# Helical minibinder variants against a KaiB domain protein

The binder covered a largely hydrophobic surface of its target, a KaiB domain-containing protein from Chromatiales. A helix bearing a proline and an isoleucine lay between a loop with adjacent leucines and a loop with a phenylalanine, and an arginine stood off to one side. All structures and effects on binding described here were predicted by computation, and none was measured in a laboratory.

Target sequence: MNSGKQQVESTVPALTLFVTGDAPRSRRARRHLNAALKKLGQDSIKPLEIDLLEHPEQSINHSVFATPALLRARNDGEISVIYGDLSDESKLLDFLGSFND

Starting binder, 65 residues: SLEKLIKQFEALIKKFKKARKKLRKKVKGKTPSQMEKADREELSMLNDIVEEQTILKARAEEMAQ

Predicted structure:
């Protein structure tokens, strides 16, 4: 039922960062994500940020129960997630690299 | 539902507390300088995760009232 509902907006890949307020790991994830997007020439992309302290129900909606988490929804409907503070730059760039494909 | 969410947070908290207890037992009796770097980093990460998950659970419980 809900699994088929609009996983991706019709124009661009959705990129969502789930955080817990200003927790240190969440702040690091935000910083690393922004730096990686800049390195890929994608610094005009503004990831959606969902703070689970403000919207804990979004954990259920997206099946994300730990933060920080970076969720990517591709135009073909594929969903991928990586967890942690995104400090492994190579892993993060590989996760994001297909934006340029 | 918020009740399902609270259960999920409880399960994660229990899982990470168990991992933290195991690591604390592994390093029992060592000073921070005597601990391996990887163990210090893992313990710090587990402390952060448990704290964050506990705050999220408390927020979900507050909203479920």
């Amino acid at each position: 039922m809900n699994s088929g509902k609009q996983q991706v907006e019709s124009t661009v890949p959705a990129l969502t960062l789930f955080v817990t307020g200003d927790a240190p790991r969440s702040r690091r994830a935000r910083r690393h994500l922004n730096a990686a997007l800049k390195k890929l020439g994608q610094d005009s992309i503004k990831p959606l940020e969902i703070d689970l302290l403000e919207h804990p129900e979004q954990s259920i909606n997206h099946s994300v129960f730990a933060t920080p988490a970076l969720l990517r929804a591709r135009n073909d409907g594929e969903i991928s997630v990586i967890y942690g503070d995104l400090s492994d730059e190579s892993k993060l760039l590989d996760f994001l690299g297909s934006f340029n494909d | 539902s918020l009740e399902k969410l609270i259960k999920q947070f409880e399960a994660l908290i229990k899982k990470f507390k168990k991992a933290r207890k195991k690591l604390r037992k592994k390093v029992k009796g060592k000073t921070p300088s005597q601990m391996e770097k990887a163990d210090r980093e893992e313990l710090s990460m587990l402390n952060d995760i448990v704290e964050e998950q506990t705050i999220l659970k408390a927020r979900a419980e507050e909203m479920a009232q």

In the starting model, helix 1 of the binder laid L5, Q8, F9 and L12 against target F65, with L5 also reaching target P56 and I60. Helix 2 ran from binder D48 and E52, beside target R25, past Q53 and L56 to R59 and M63, which met target L53 and P56 respectively. This design served as the running best at the outset.

## The contact faces of the two helices

The R59W mutant ranked lower than the starting design. Binder R59, on helix 2, had rested against target L53 and hydrogen-bonded to its backbone, whereas the tryptophan version could not be placed on the target with confidence. A rigid indole probably could not match the way a long, flexible arginine reaches a backbone carbonyl.

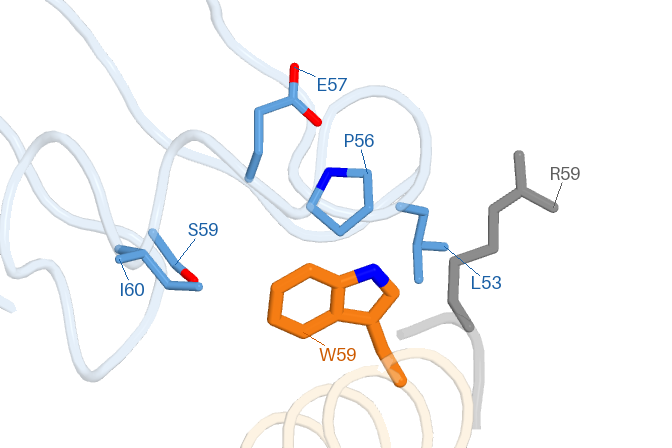
Binder change R59W beside target L53, P56, E57, S59 and I60, with the old side chain in gray, the new one in orange and target residues in blue. Dashes in these pictures mark polar contacts in a single prediction; some don't hold up in repeat predictions, and the text doesn't count them.

Made together, S1W, L5R and F9Q were predicted to weaken binding. Binder S1, at the chain's tip, had only grazed target I60, but L5 had covered target P56, I60 and F65, and F9 had leaned on F65. No reliable binding mode emerged. Polar side chains on the hydrophobic face of helix 1 were a plausible cause, though the three effects could not be separated.

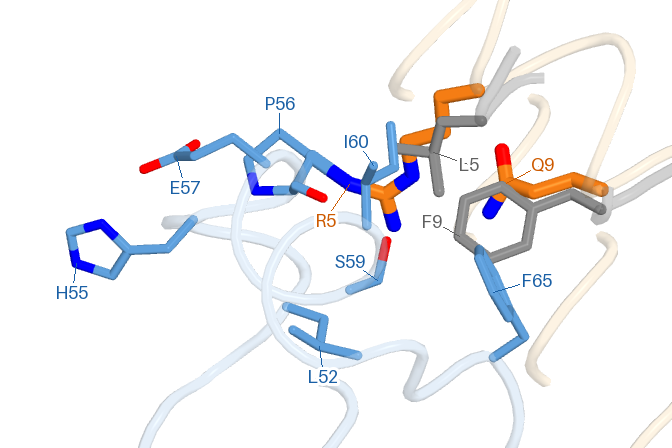
Binder changes L5R and F9Q, with target residues including P56, E57, I60 and F65.

S44K left the ranking about the same, and serine was retained. Neither side chain at this helix 2 position made lasting contact with the target, so the added charge presumably had little to act on.

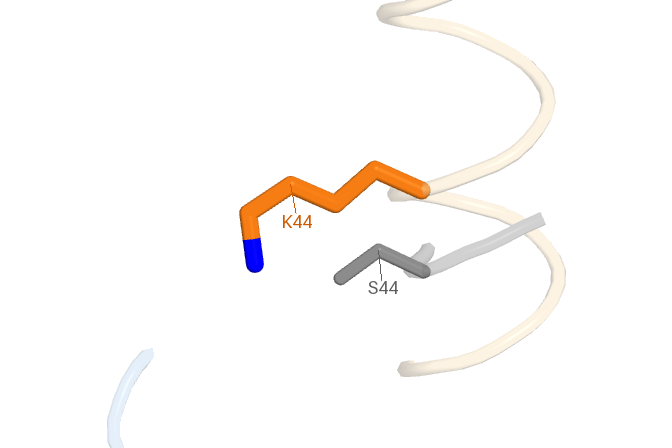
Binder change S44K, with no target residue near enough to be drawn.

With Q53W, the binder was predicted to bind more weakly. Its glutamine on helix 2 had formed a hydrogen bond to the backbone of target F65, and with tryptophan the placement of the binder became uncertain. The large ring may have been too bulky for a site so close to the target's main chain.

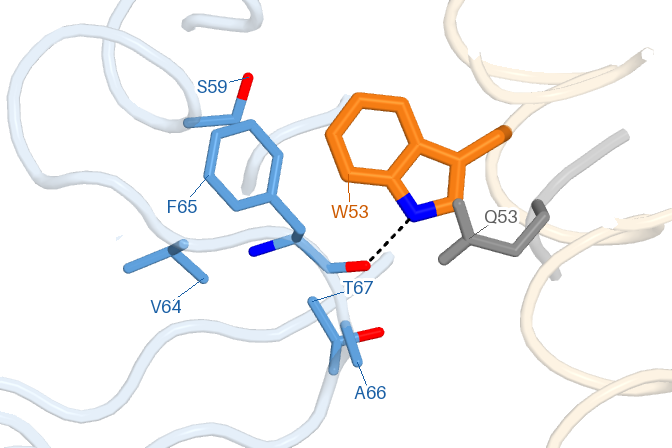
Binder change Q53W next to target S59, V64, F65, A66 and T67.

The L5T mutant ranked far higher and became the running best. Where leucine had touched target P56, I60 and F65, the smaller threonine lay against target E57, and the whole binder shifted. Binder Q8 moved from target F65 to I60, binder F9 moved from F65 to P56 and I60, and binder D48 lost its contact with target R25. The gain may have come more from this new seating, with an aromatic ring on the nonpolar side of the target helix, than from threonine's own contact.

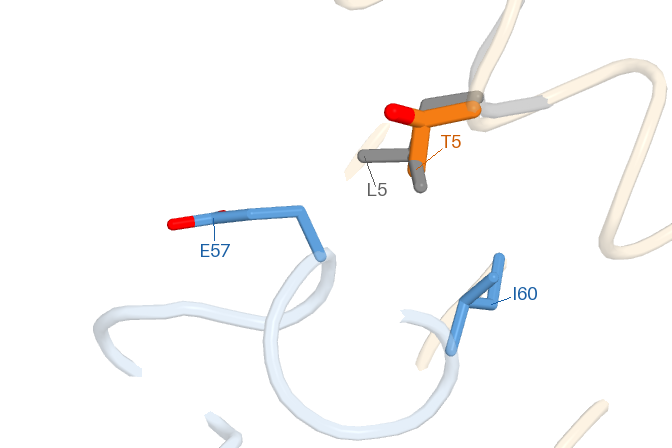
Binder change L5T near target E57 and I60, with the old binder superimposed on the new pose.

## Around target F65, L52 and P56

On the T5 background, I49K was predicted to impair binding severely. Binder I49 on helix 2 had sat against target F65, and the lysine mutant gave no trustworthy complex. In these surroundings, trading a branched hydrocarbon for a flexible, charged chain may have loosened the cover over the ring.

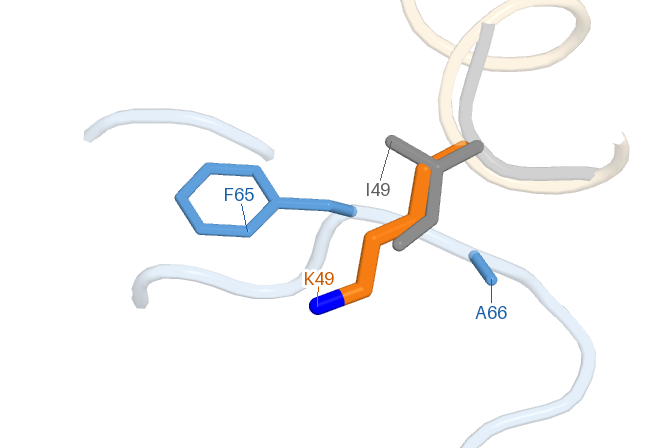
Binder change I49K by target F65 and A66, with the mutant superimposed on the earlier design's pose.

L56Q ranked far lower than the running best. Binder L56, on helix 2, had made a leucine-to-leucine contact with target L52, and no dependable pose was found after the change. Glutamine is similar in size, which suggested that the cost lay in putting a polar amide on a nonpolar spot.

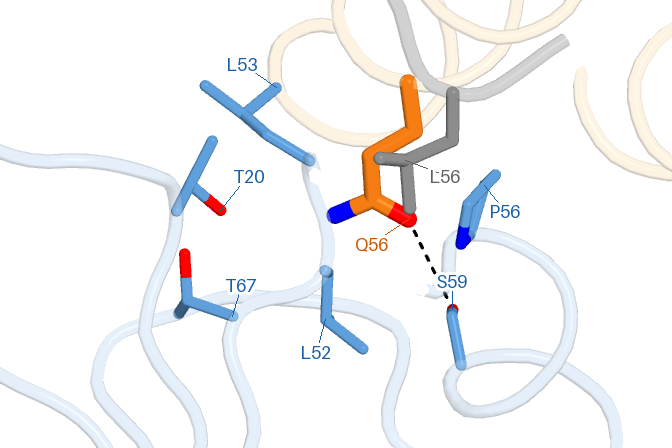
Binder change L56Q among target T20, L52, L53, P56, S59 and T67.

Near the end of helix 2, M63R was predicted to weaken binding. Methionine had lain on target P56, while arginine turned to target E54, contacting it with a salt bridge and a backbone hydrogen bond. Binder E52 also gained a salt bridge to target R25 and lost its contact with target T20. The new polar links, which compete with water, apparently did not repay the loss of nonpolar packing on the proline.

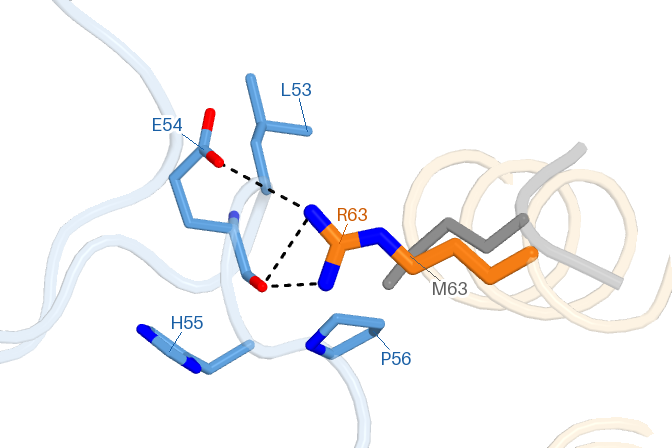
Binder change M63R alongside target L53, E54, H55 and P56.

The F9K mutant was predicted to bind much more weakly. Since the shift, binder F9 on helix 1 had covered target P56 and I60, and with lysine the binder had no well-defined position. Proline and isoleucine offer a good surface for an aromatic ring and little for an ammonium group, which probably explained the drop.

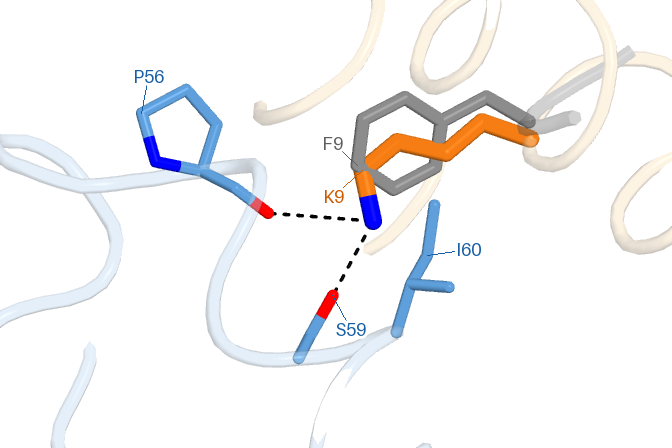
Binder change F9K facing target P56, S59 and I60.

Reversing a charge with R59E gave a mutant that ranked far lower. The binder's arginine had still been lying on target L53 and bonding to its backbone, and the glutamate version could not be docked reliably. A carboxylate cannot donate a hydrogen bond to a carbonyl, and nearby target E54 may have repelled it. Together with R59W, this pointed to a need for a long, flexible donor.

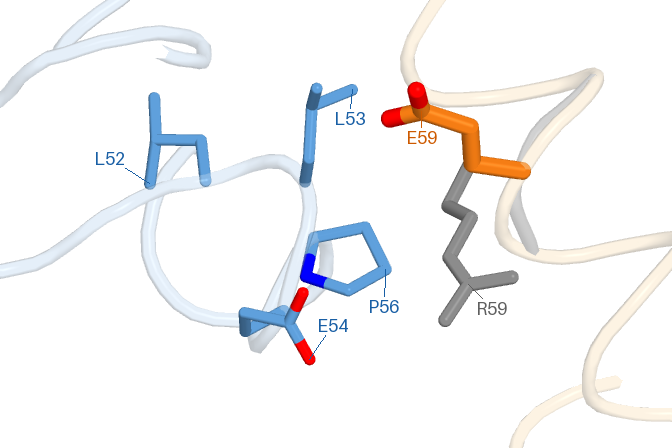
Binder change R59E near target L52, L53, E54 and P56, with the mutant overlaid on the earlier design's pose.

L56G was predicted to weaken binding greatly. Glycine left no side chain to meet target L52, and the modelled complex was uncertain. It also tends to destabilize helices, so both packing and local structure may have suffered, whereas glutamine had mainly altered polarity.

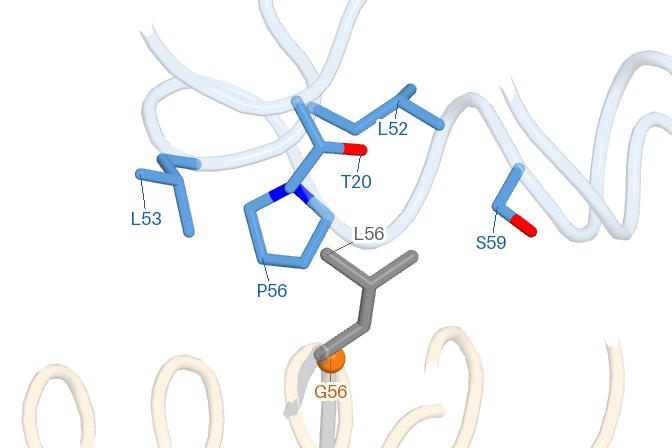
Binder change L56G with target T20, L52, L53, P56 and S59, shown in the earlier design's pose.

The combination of T5L, L56G and M63E ranked far lower. In the running best, these binder positions had touched target E57, L52 and P56 respectively, and the triple mutant had no convincing pose. L56G alone had already caused a large drop, so the result said little about the other two changes.

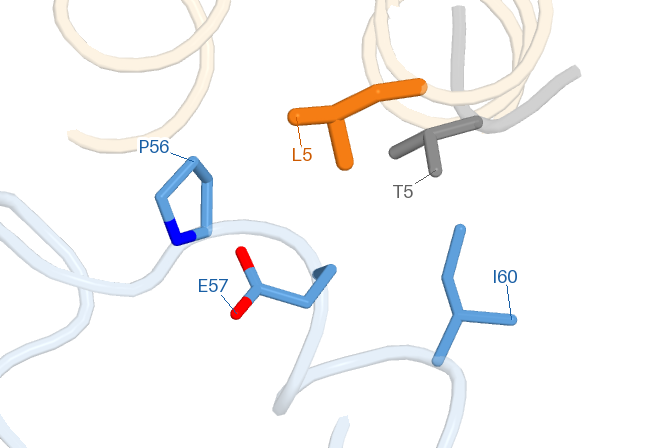
Binder change T5L beside target P56, E57 and I60.

## Helix 2 and the loop around target F65

Together, T5L, I49K and Q53L were predicted to improve binding, and this mutant became the running best. The restored binder L5 kept the contact with target E57 and added P56 and I60. Binder K49 lay against target F65, as isoleucine had. Binder L53 also stayed on F65, giving up the glutamine's hydrogen bonds to target S59 and the F65 backbone.

No single change could take the credit. Leucine at position 5 had earlier ranked far below threonine, and I49K alone had ranked far lower, so their effects seemed to depend on the surrounding residues. One possibility was that leucine at binder position 53 supplied enough hydrophobic cover for target F65 that the hydrocarbon stem of lysine sufficed at position 49.

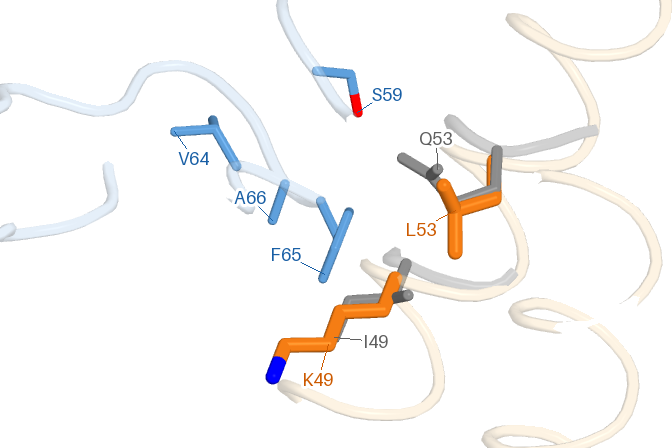
Binder changes Q53L and I49K around target S59, V64, F65 and A66.

A mutant carrying E52R, L56W and R59I was predicted to bind far more weakly. Binder E52 had hydrogen-bonded to target T20 and T67, binder L56 had met target L52, and binder R59 had held the backbone of target L53. No arrangement of the new complex was credible. Crowding by tryptophan and the lack of a side-chain donor in isoleucine were both plausible causes, but neither could be separated from the charge reversal.

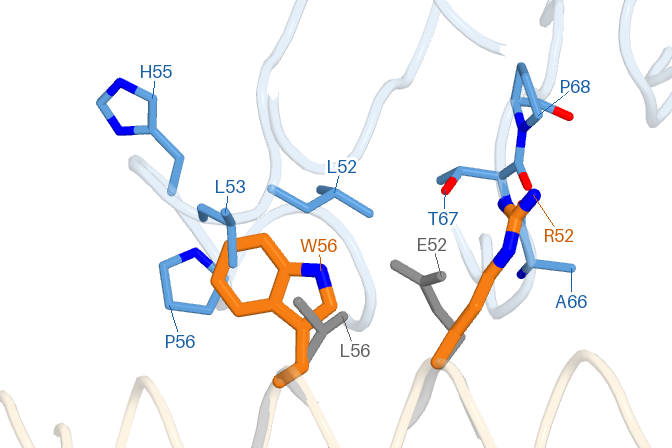
Binder changes E52R and L56W near target L52, L53, P56, A66 and T67, with the mutant overlaid on the earlier design's pose.

E52T was predicted to strengthen binding and was carried into the running best. The binder's glutamate had touched target T20, F65, A66 and T67, with hydrogen bonds to the threonines. Binder T52 kept only the contacts with F65 and A66, while one helical turn away binder D48 gained a salt bridge to target R25. A short, neutral side chain may have avoided the cost of partly burying a carboxylate, and may also have made it easier for D48 to pair with the arginine.

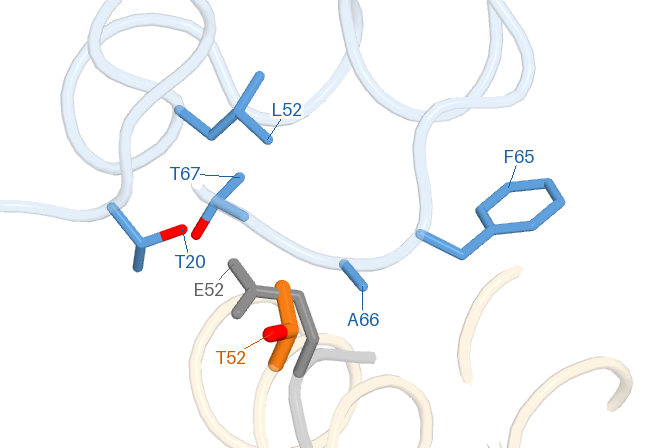
Binder change E52T among target T20, L52, F65, A66 and T67.

The A38E mutant ranked about level with the running best and was not kept. This position, early in helix 2, had no persistent contact with the target as either alanine or glutamate, consistent with a site outside the interface.

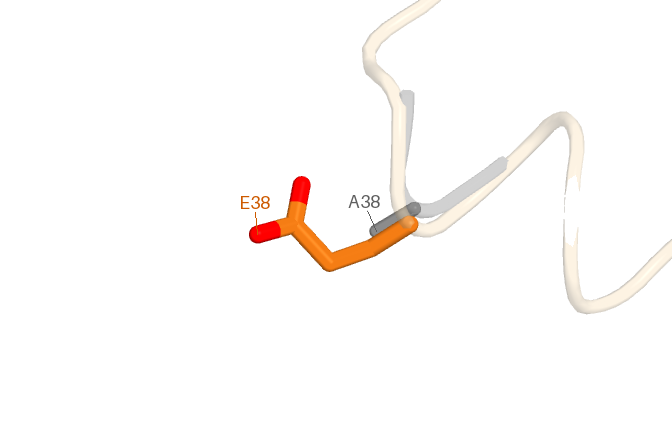
Binder change A38E, with no target residue close enough to appear.

K49R made little difference to predicted binding, so lysine stayed. Binder R49 rested on target F65 just as K49 had. Both have a hydrocarbon stem and a positive tip, and in this background they appeared interchangeable.

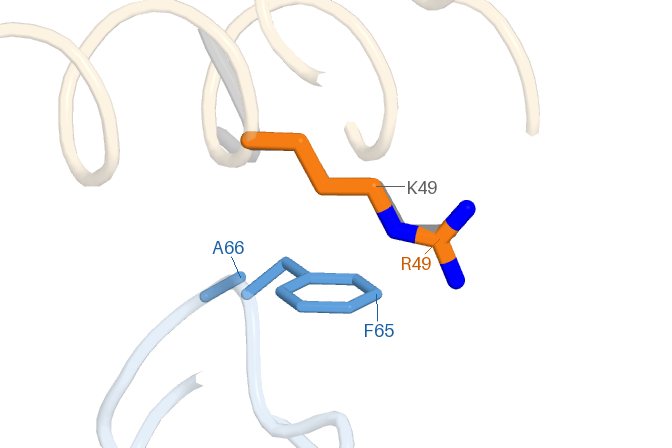
Binder change K49R next to target F65 and A66.

## The whole interface

The best design overall carried I49K, E52T and Q53L, with position 5 back at its original leucine. It ranked far higher than the start, and its interface was predicted with confidence.

Final binder: SLEKLIKQFEALIKKFKKARKKLRKKVKGKTPSQMEKADREELSMLNDKVETLTILKARAEEMAQ

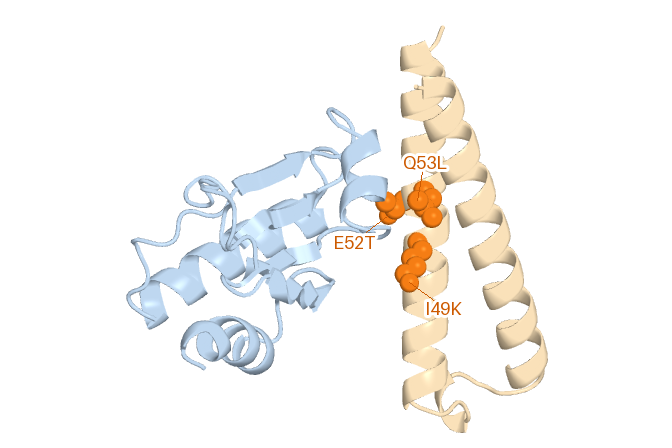
The final complex, with the target in pale blue, the binder in pale orange and the side chains that differ from the start as orange spheres.

The predictions favored nonpolar cover over the target helix and the loops on either side. On the helix, this meant an aromatic binder F9 against target P56, S59 and I60, flanked by binder L5 and Q8, with binder M63 on the proline. At the leucine loop, they favored a medium-sized aliphatic residue at binder position 56 and an arginine at 59 to bond with the target backbone.

Around target F65, the preferred set was a small, neutral binder T52, an aliphatic L53, and lysine or arginine at 49. Binder L12 and F16 also touched that ring, binder M45 met target Y83, and binder D48 paired with target R25, though none of these was varied. The choices at binder positions 5 and 49 depended on context, and lysine at 49 was favored only in the company of leucines at 5 and 53.

The predictions argued against lysine at binder position 9, tryptophan at 53, glutamine or glycine at 56, tryptophan or glutamate at 59, and arginine at 63. Charges added away from the interface, at 38 and 44, mattered little. Apart from the reach of binder R59 to the target backbone, well-fitted nonpolar packing was generally favored over additional hydrogen bonds.